# Binding the strand edge of a bacterial Pleckstrin homology domain

A tyrosine on a target helix stands beside an exposed strand edge, offering a ring to pack against and a hydroxyl for hydrogen bonds. The strand runs on into a loop rich in glycine and isoleucine. The target is a bacterial Pleckstrin homology domain-containing protein from the Terrabacteria group, possibly a single domain of it, and the binder is a 90-residue minibinder.

Target sequence: MRGSVDFDKRDQLERIQGGLVPGEELYAVYDMKGGGTGFVGLTDRRVILQDEGVVRKKRSLVSIPYSHISMLASADEGGIIRRTSDLSIVTSSGQRFDMEFRSSDKAERAYTWIIQHLR

Starting binder sequence: MKKEELIKKLKKLAKYFKKNYGMNLEIVKELDENDDSGEPLEIHVEYGGERAYLWLKDEEEQIEAIKDLIKNLKELEKEIIKVKKELKKQ

Predicted complex (target, then binder):
């Protein structure tokens, strides 16, 4: 849904849109605060991350289908209360991606969107 | 300890924290509440205007996370009590 996409920066939106498959619906593209992830795209099929690892390739896009997610959390394992602007994903292969959103509202929207595809 | 026993312990502790400190800790359930083994665990915590979320697919990780949550809740209460004692000294 082109007119309904929640996004922070147009260049990030356009980058995600250019890589979608036919029929794939984009929900949001959120800009990230530091820490190795540049932005995140949320679709009806997957999470798309820009990986900005310190010593690795710059601006790589990583695709995480929902079936590959083994953990979704706003806190470290066992943590009770953390910043509500943070989300972490661990994949079934053990990869970890940490996301710090610009606001807690966006982190909550991202969590809510992702979790409905895990249930 | 089995996952079911840990969940019961967590629920009792969650009720205690809700009553005494206003914390909302919810284990989000599917329609089938009787089958906790093999199912994902989803926990939401709301306290002091902050929220935390946890979703885990694998049972072993769920068991460890529940143990850590119980431990962390007990530690949180110790900190609350410590702060209250320090304020009374003033």
């Amino acid at each position: 849904m082109r007119g309904s996409v929640d996004f922070d920066k147009r260049d990030q939106l356009e980058r995600i849109q250019g890589g979608l498959v036919p029929g794939e619906e984009l929900y949001a593209v959120y800009d990230m605060k530091g820490g190795g992830t540049g932005f995140v795209g949320l679709t009806d099929r997957r999470v798309i991350l820009q990986d900005e690892g310190v010593v690795r390739k710059k601006r790589s896009l990583v695709s995480i289908p929902y079936s590959h997610i083994s953990m979704l959390a706003s806190a470290d394992e066992g943590g009770i209360i953390r910043r509500t602007s943070d989300l972490s994903i661990v994949t079934s292969s053990g990869q970890r991606f940490d996301m710090e959103f610009r606001s807690s509202d966006k982190a909550e929207r991202a969590y809510t969107w992702i979790i409905q595809h895990l249930r | 300890m089995k996952k079911e026993e840990l969940i019961k312990k967590l629920k009792k502790l969650a009720k205690y924290f809700k009553k005494n400190y206003g914390m909302n800790l919810e284990i989000v359930k599917e329609l089938d509440e009787n089958d906790d083994s093999g199912e994902p665990l989803e926990i939401h915590v709301e306290y002091g205007g902050e929220r935390a979320y946890l979703w885990l697919k694998d049972e072993e990780e769920q068991i460890e996370a529940i143990k850590d949550l119980i431990k962390n809740l007990k530690e949180l209460e110790k900190e609350i009590i410590k702060v209250k004692k320090e304020l009374k000294k003033q």

Every structure and every effect on binding described here is a computed prediction, not a measurement. Mutations are always in the binder, and each design is made from and compared with the template, the best design so far.

## The paired strands and the neighbouring helix

In the starting model, the binder's third strand lies along the target's strand edge: Y53, W55 and the adjoining loop residue K57 make backbone hydrogen bonds with target S74, L72 and S70. Binder E42, on the second strand, reaches the tyrosine, target Y111, while the binder's second helix covers target I80 in the loop.

The M23W, V28Y, E42T and R51T variant is predicted to bind far less tightly than the template. E42 normally hydrogen-bonds to target Y111, lies against I115 and forms a salt bridge with R119, whereas binder M23 and R51 only graze the target and V28 makes no lasting contact. Threonine lacks glutamate's reach and charge, which may matter, but the variant has no reliable pose and no single mutation can be blamed.

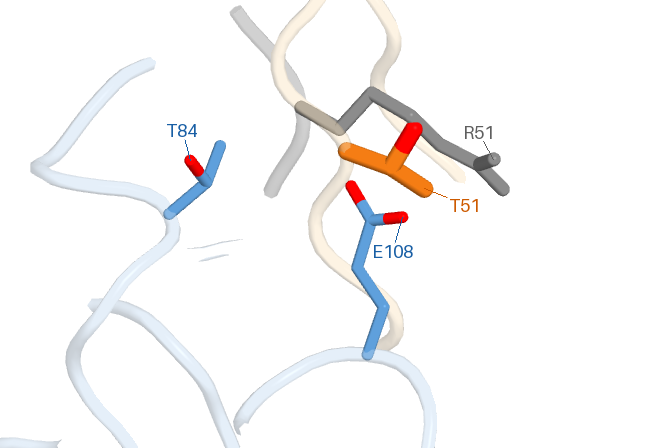
R51T laid onto the template's pose, with the old side chain in gray, the new one in orange, and target T84 and E108 in blue. These views use one predicted model apiece and draw its polar contacts as dashes; some don't hold up in repeat predictions, and the text doesn't count them.

With Y53L, W55I, N72H and L73W, the modelled interaction is strongly disfavoured. In the template, Y53 rests on target S74 and Y111 and hydrogen-bonds to E108, while W55 spans target I69 to L72 and the helix residues I115 and L118. Binder N72 and L73 both meet target I80. Smaller side chains on the strand may leave gaps and larger ones on the helix may crowd the loop, though the variant cannot be placed well enough to tell.

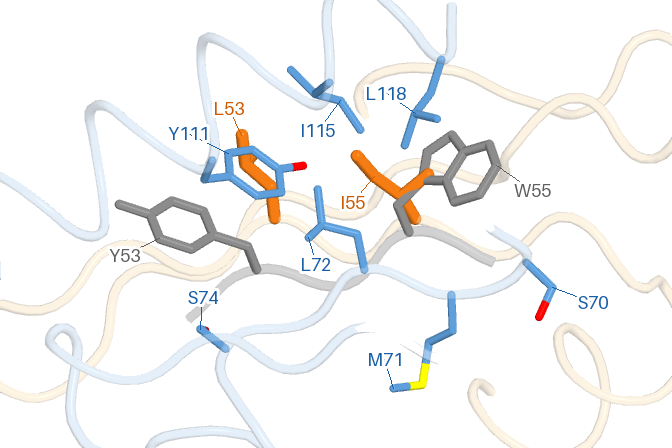
W55I and Y53L laid onto the template's pose, among target S70, M71, L72, S74, Y111, I115 and L118.

Given E42Q, R51I, L54Y and L56S, the binder is expected to bind much worse. Glutamine removes the charge that pairs with target R119, and serine gives up most of the side chain that covers target M71. Binder R51 and L54 have only glancing contacts to lose. No dependable complex emerges, so these explanations remain tentative.

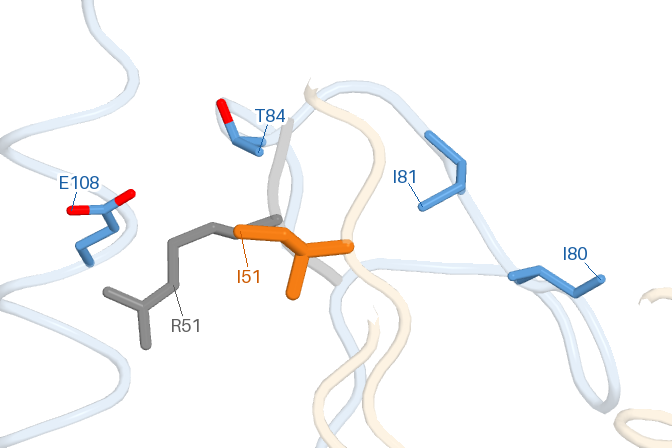
R51I laid onto the template's pose, near target I80, I81, T84 and E108.

If the binder undergoes E42D alone, its complex is predicted to form far less readily. Aspartate keeps the charge but is one methylene shorter, and the binder no longer settles into a clear pose. This template may depend on glutamate's reach toward target Y111, I115 and R119.

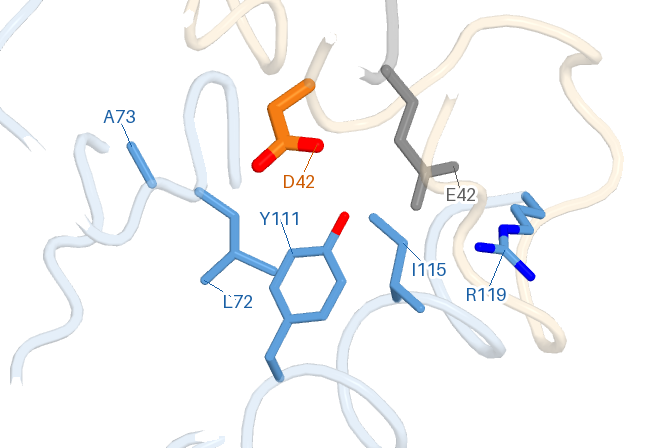
E42D laid onto the template's pose, with target L72, A73, Y111, I115 and R119.

The E42Y, K57I, L69R and N72A variant is computed to bind much less tightly. Besides replacing the acid at position 42, it puts a charge where binder L69 meets target I80 and removes the N72 amide that bonds to the backbone of target G78. Isoleucine could in principle keep K57's backbone bond with target S70, but the placement is too uncertain to show what survives. The starting design remains the template.

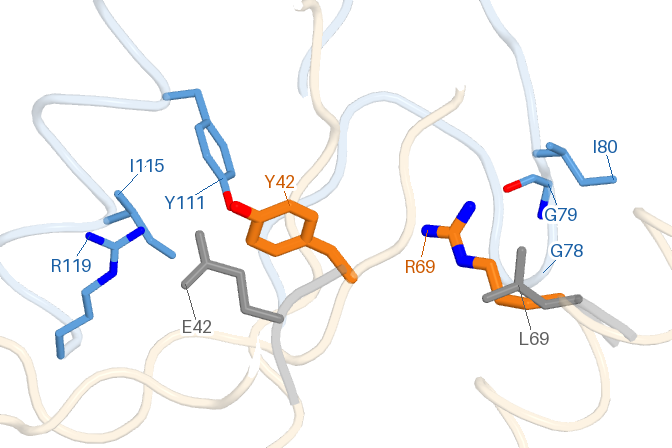
E42Y and L69R laid onto the template's pose, with target G78, G79, I80, Y111, I115 and R119.

Under Y53R, interaction with the target is predicted to be favoured. Arginine keeps the backbone pairing with target S74 and the packing on Y111, and replaces tyrosine's hydrogen bond to target E108 with a salt bridge. Its aliphatic stem and charged tip seem well suited to a ring beside an acid. Binder R51 also gains backbone bonds with target D76, lengthening the strand pairing, while binder Y47 and E50 leave target I81 and E50 meets target E77. Y53R is carried forward.

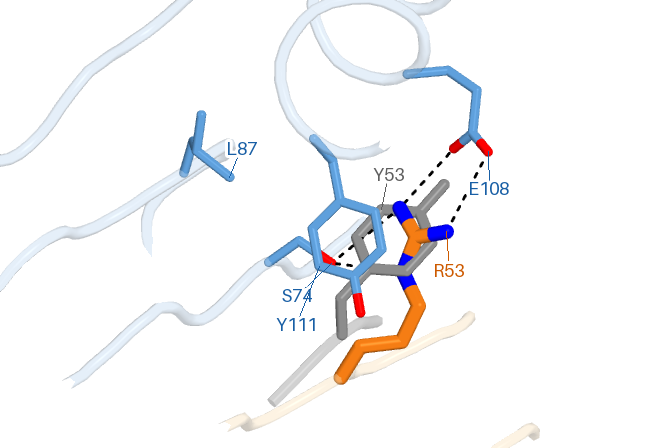
Y53R with target S74, L87, E108 and Y111.

If this new template is given E42N, it is expected to bind about as well. Asparagine only brushes target Y111, giving up the hydrogen bond there, the packing on I115 and the salt bridge with R119. Binder E50 also loses touch with target E77. The E42 contacts thus appear dispensable here, perhaps because the longer strand pairing now holds the binder in place.

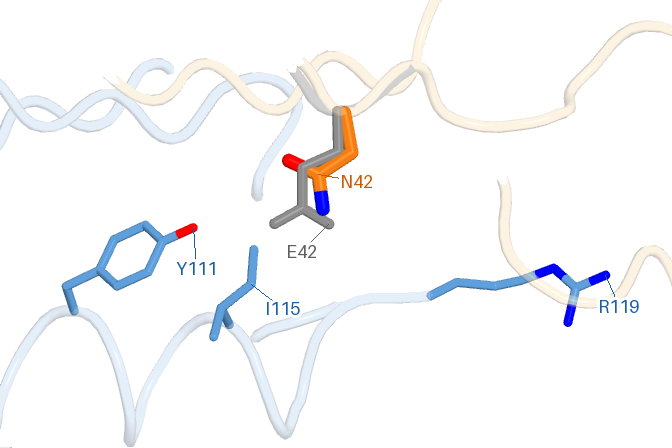
E42N beside target Y111, I115 and R119.

## The acidic patch and the start of the loop

With V45L, R53N, L73I and E75Q, the modelled complex forms far less readily. Two salt bridges lose their binder charge: R53 with target E108, and E75 with target R82. Binder V45 and L73, both against target I80, change shape as well. The lost charges are a plausible cause, but the mutations come together and yield no trustworthy pose.

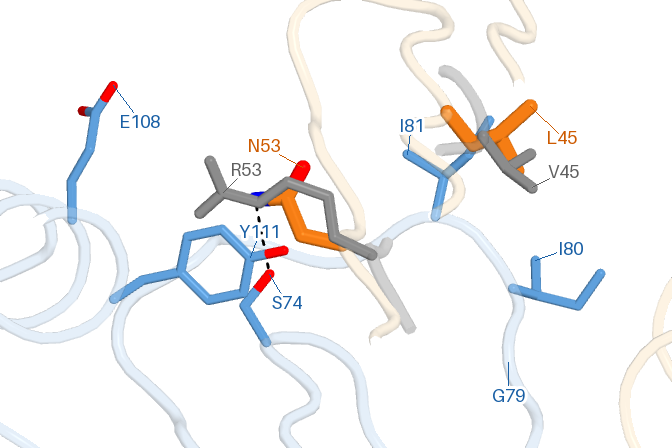
R53N and V45L with target S74, G79, I80, I81, E108 and Y111.

The E42Y, R51N, A52P and L56Y design is predicted to bind far more weakly than the template. By now R51 forms salt bridges with target D76 and E108, which asparagine cannot do. Proline replaces an alanine that touches target I81 and, having no backbone NH, may distort the binder's sheet. The tyrosines add bulk near target Y111 and M71. The binder finds no convincing position, and these effects cannot be separated.

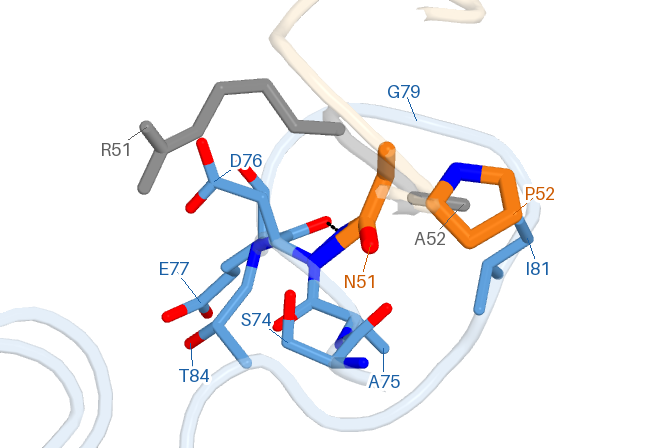
R51N and A52P with target S74, A75, D76, E77, G79, I81 and T84.

Under R51K alone, the computed interaction is disfavoured. Lysine keeps the salt bridge with target E108 but loses both the salt bridge and the backbone bonds with D76. Binder E50 also leaves target E77, and binder K57 loses a bond to the backbone of target S67. Arginine's broad guanidinium group probably spans the two acids better than lysine's single amine.

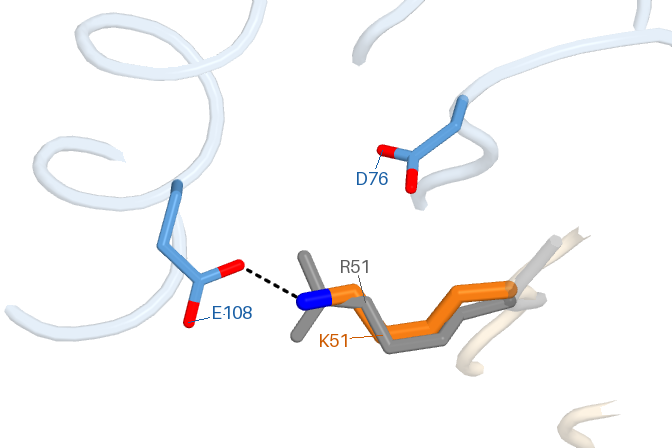
R51K with target D76 and E108.

Given R51F, L54M, L56Q and N72F, the binder is expected to bind far worse. Phenylalanine can replace neither R51's salt bridges nor the hydrogen bonds N72 now makes to target R82 and the I80 backbone. Binder L54 and L56 both lie against target M71, and glutamine makes that patch more polar. With the pose unresolved, any of these could contribute.

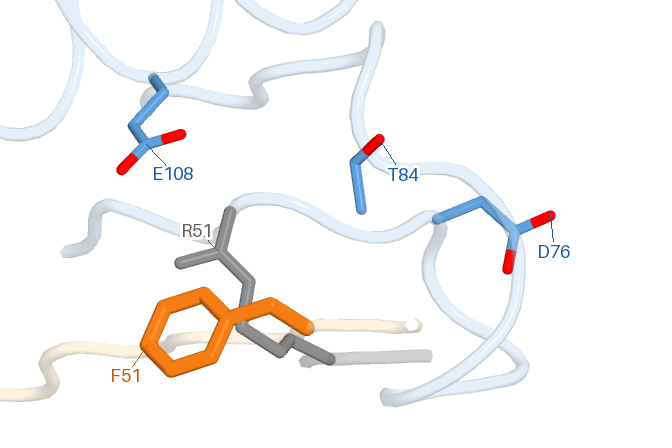
R51F near target D76, T84 and E108.

If the binder undergoes E50T, its complex is predicted to form about as readily. E50 lies against target D76 and E77, whereas threonine only skims D76 and G78, and binder L54 comes off target A73. Relief from like charges may offset the lost packing. The mutation is not kept.

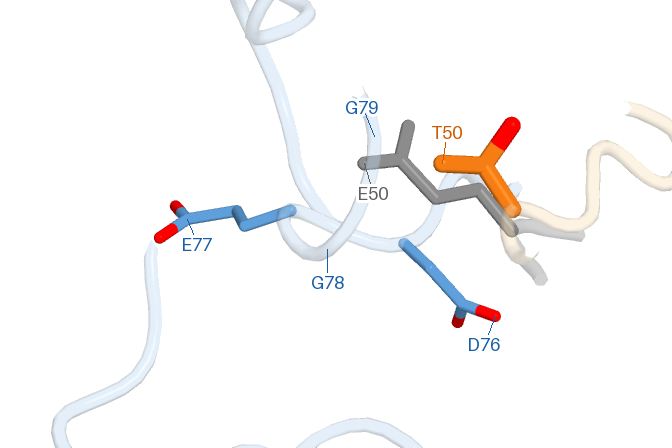
E50T beside target D76, E77, G78 and G79.

The E42D variant, this time with R53 present, is computed to bind less tightly than the template. Aspartate retains only a faint contact with target Y111, although binder A52 gains packing on target A75. The penalty is milder than in the starting design. Asparagine loses the same contacts at no evident cost, so the contacts do not explain why aspartate fares worse.

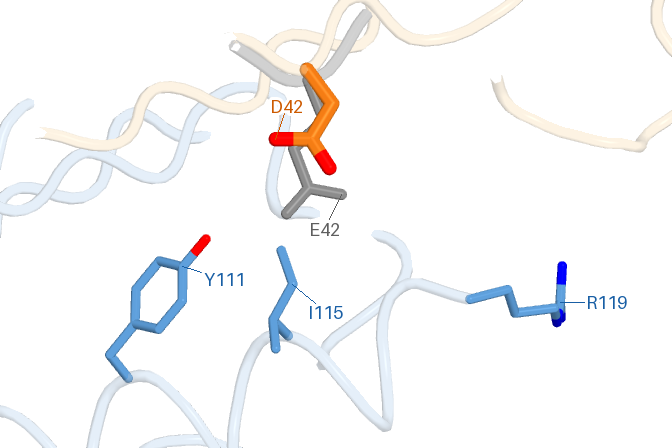
E42D beside target Y111, I115 and R119.

With E50K, the modelled interaction is favoured. Lysine lies along target D76, G78 and G79 and hydrogen-bonds to the backbone of E77. Since neutral threonine brings no gain, the benefit probably comes from a long, positive side chain against this acidic stretch. It comes even though binder L69 and L73 lose their packing on target I80, and binder N72 its bond to that residue's backbone. E50K joins Y53R in the template.

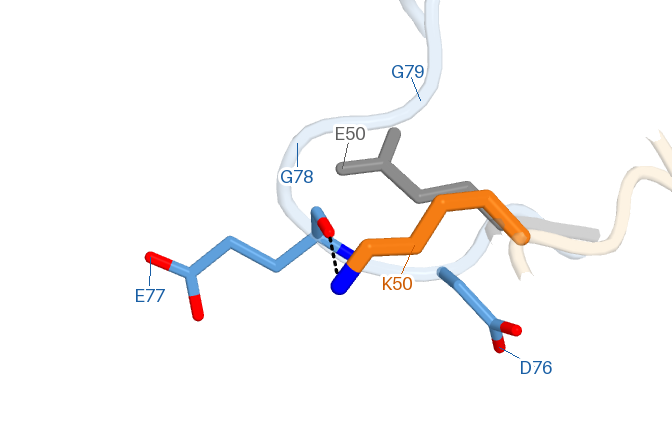
E50K beside target D76, E77, G78 and G79.

## The strand's methionine and the loop's isoleucines

Given L56I, the binder is expected to bind much as before. Leucine rests on target M71, while isoleucine, branched closer to the backbone, makes only slight contact with S70 and M71. Close packing at this position seems to count for little, and the template keeps L56.

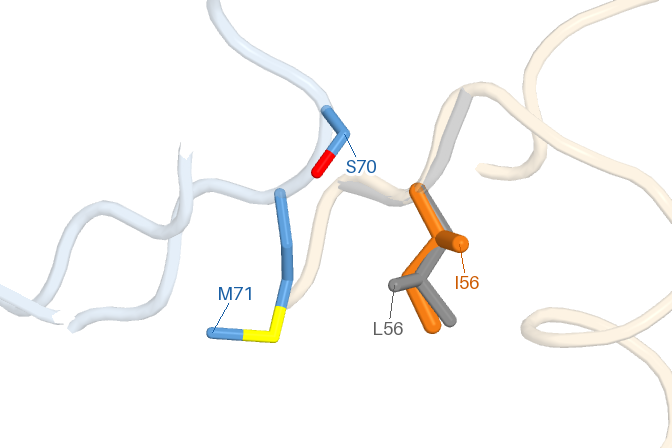
L56I next to target S70 and M71.

If the binder undergoes Y47H, L54F, E61I and N72E, its complex is predicted to form more readily. On the binder's second helix, two positions without stable contacts in the template now engage: I61 packs against target M71, and E72 meets target I81 and bonds to the backbone of R82. Binder F54 sits on target A73 where leucine met M71, and binder H47 stays on target I80.

Elsewhere, binder M23 reaches target I80 and binder E79 forms a salt bridge with target R82. In exchange, binder E42, H44 and K50 lose contacts with target I115, Y111 and G78, respectively. Better coverage of the loop and the methionine may explain the gain, but the credit belongs to the set, and all four mutations are carried forward.

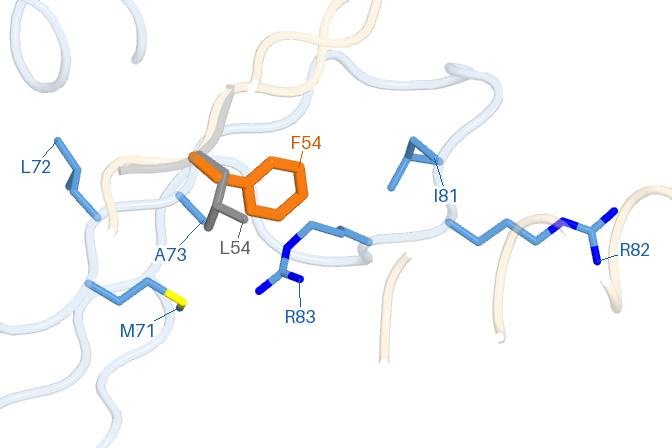
L54F with target M71, L72, A73, I81, R82 and R83.

The K50I, I61F, E72L and E79K variant is computed to bind far less tightly. Binder L72 and K79 no longer hold the target, so both links to target R82 disappear, and lysine may repel it. Binder I50 trades target D76 for G78 and I81, while binder M23, V45 and H47 all lose the loop isoleucines. Binder F61 shifts from target M71 to S70 and V90, and binder D58 gains a bond to S70. These new contacts apparently cannot make up for the loosened loop.

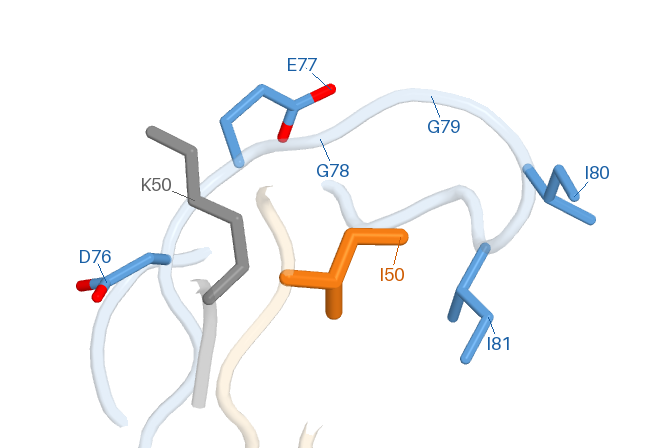
K50I along the target loop from D76 to I81.

Under H44I, R51K, L56F and L73V, interaction is predicted to be disfavoured. K51 keeps the backbone bonds with target D76 this time, but again forms a salt bridge only with E108. Binder F56 still covers target M71, while binder I44 and V73 lose marginal contacts. Binder E42 trades target R119 for Y111, R53 trades a hydrogen bond to target S74 for one to T112, and W55 gains target M71. The missing D76 salt bridge is shared with R51K alone, making it a likely contributor. The template is unchanged.

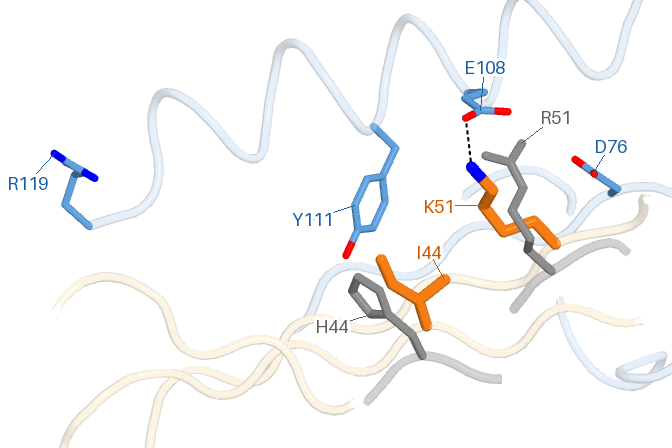
R51K and H44I with target D76, E108, Y111 and R119.

## The interface as a whole

The best design carries Y47H, E50K, Y53R, L54F, E61I and N72E. It is predicted to bind far better than the starting design, and its interface is modelled with confidence.

Final binder sequence: MKKEELIKKLKKLAKYFKKNYGMNLEIVKELDENDDSGEPLEIHVEHGGKRARFWLKDEEIQIEAIKDLIKELKELEKEIIKVKKELKKQ

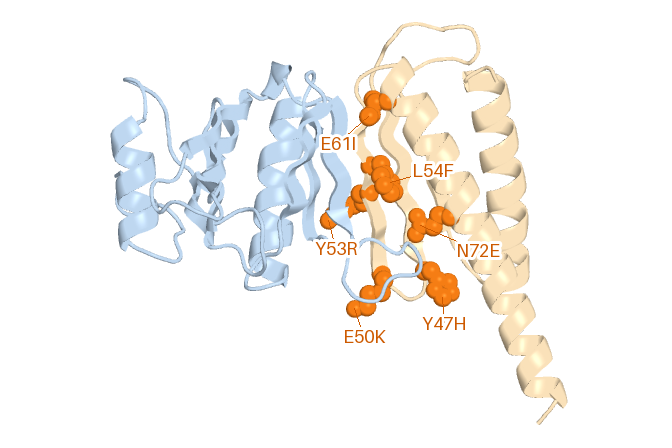
The final complex, with the target in pale blue, the binder in pale orange and the side chains that differ from the start as orange spheres.

The predictions favour a binder strand paired along the target's edge, with binder positions 51, 53, 55 and 57 bonding to the backbones of target D76, S74, L72 and S70. Near the target's acids D76, E77 and E108, they favour long, positive side chains: lysine at 50 and arginine at 51 and 53. Each of these preferences has the support of a single mutation.

The remaining preferences rest on modelled contacts and grouped mutations, so they are less certain. They point to a large aromatic at binder position 55 against target I115 and L118, and to hydrophobic residues at 54 and 61 over target A73 and M71. They also point to packing around target I80 and I81, and to acids at binder positions 72 and 79 facing target R82.

Binder position 56 tolerates leucine or isoleucine, and position 42 tolerates glutamate or, with R53 present, asparagine. The clearest substitutions to avoid are aspartate at 42 and lysine at 51, both of which conserve charge yet weaken predicted binding. Proline in the pairing strand, a smaller residue at 55 and removal of the acids facing target R82 appear only in groups with much weaker predicted binding, and are best treated as risks.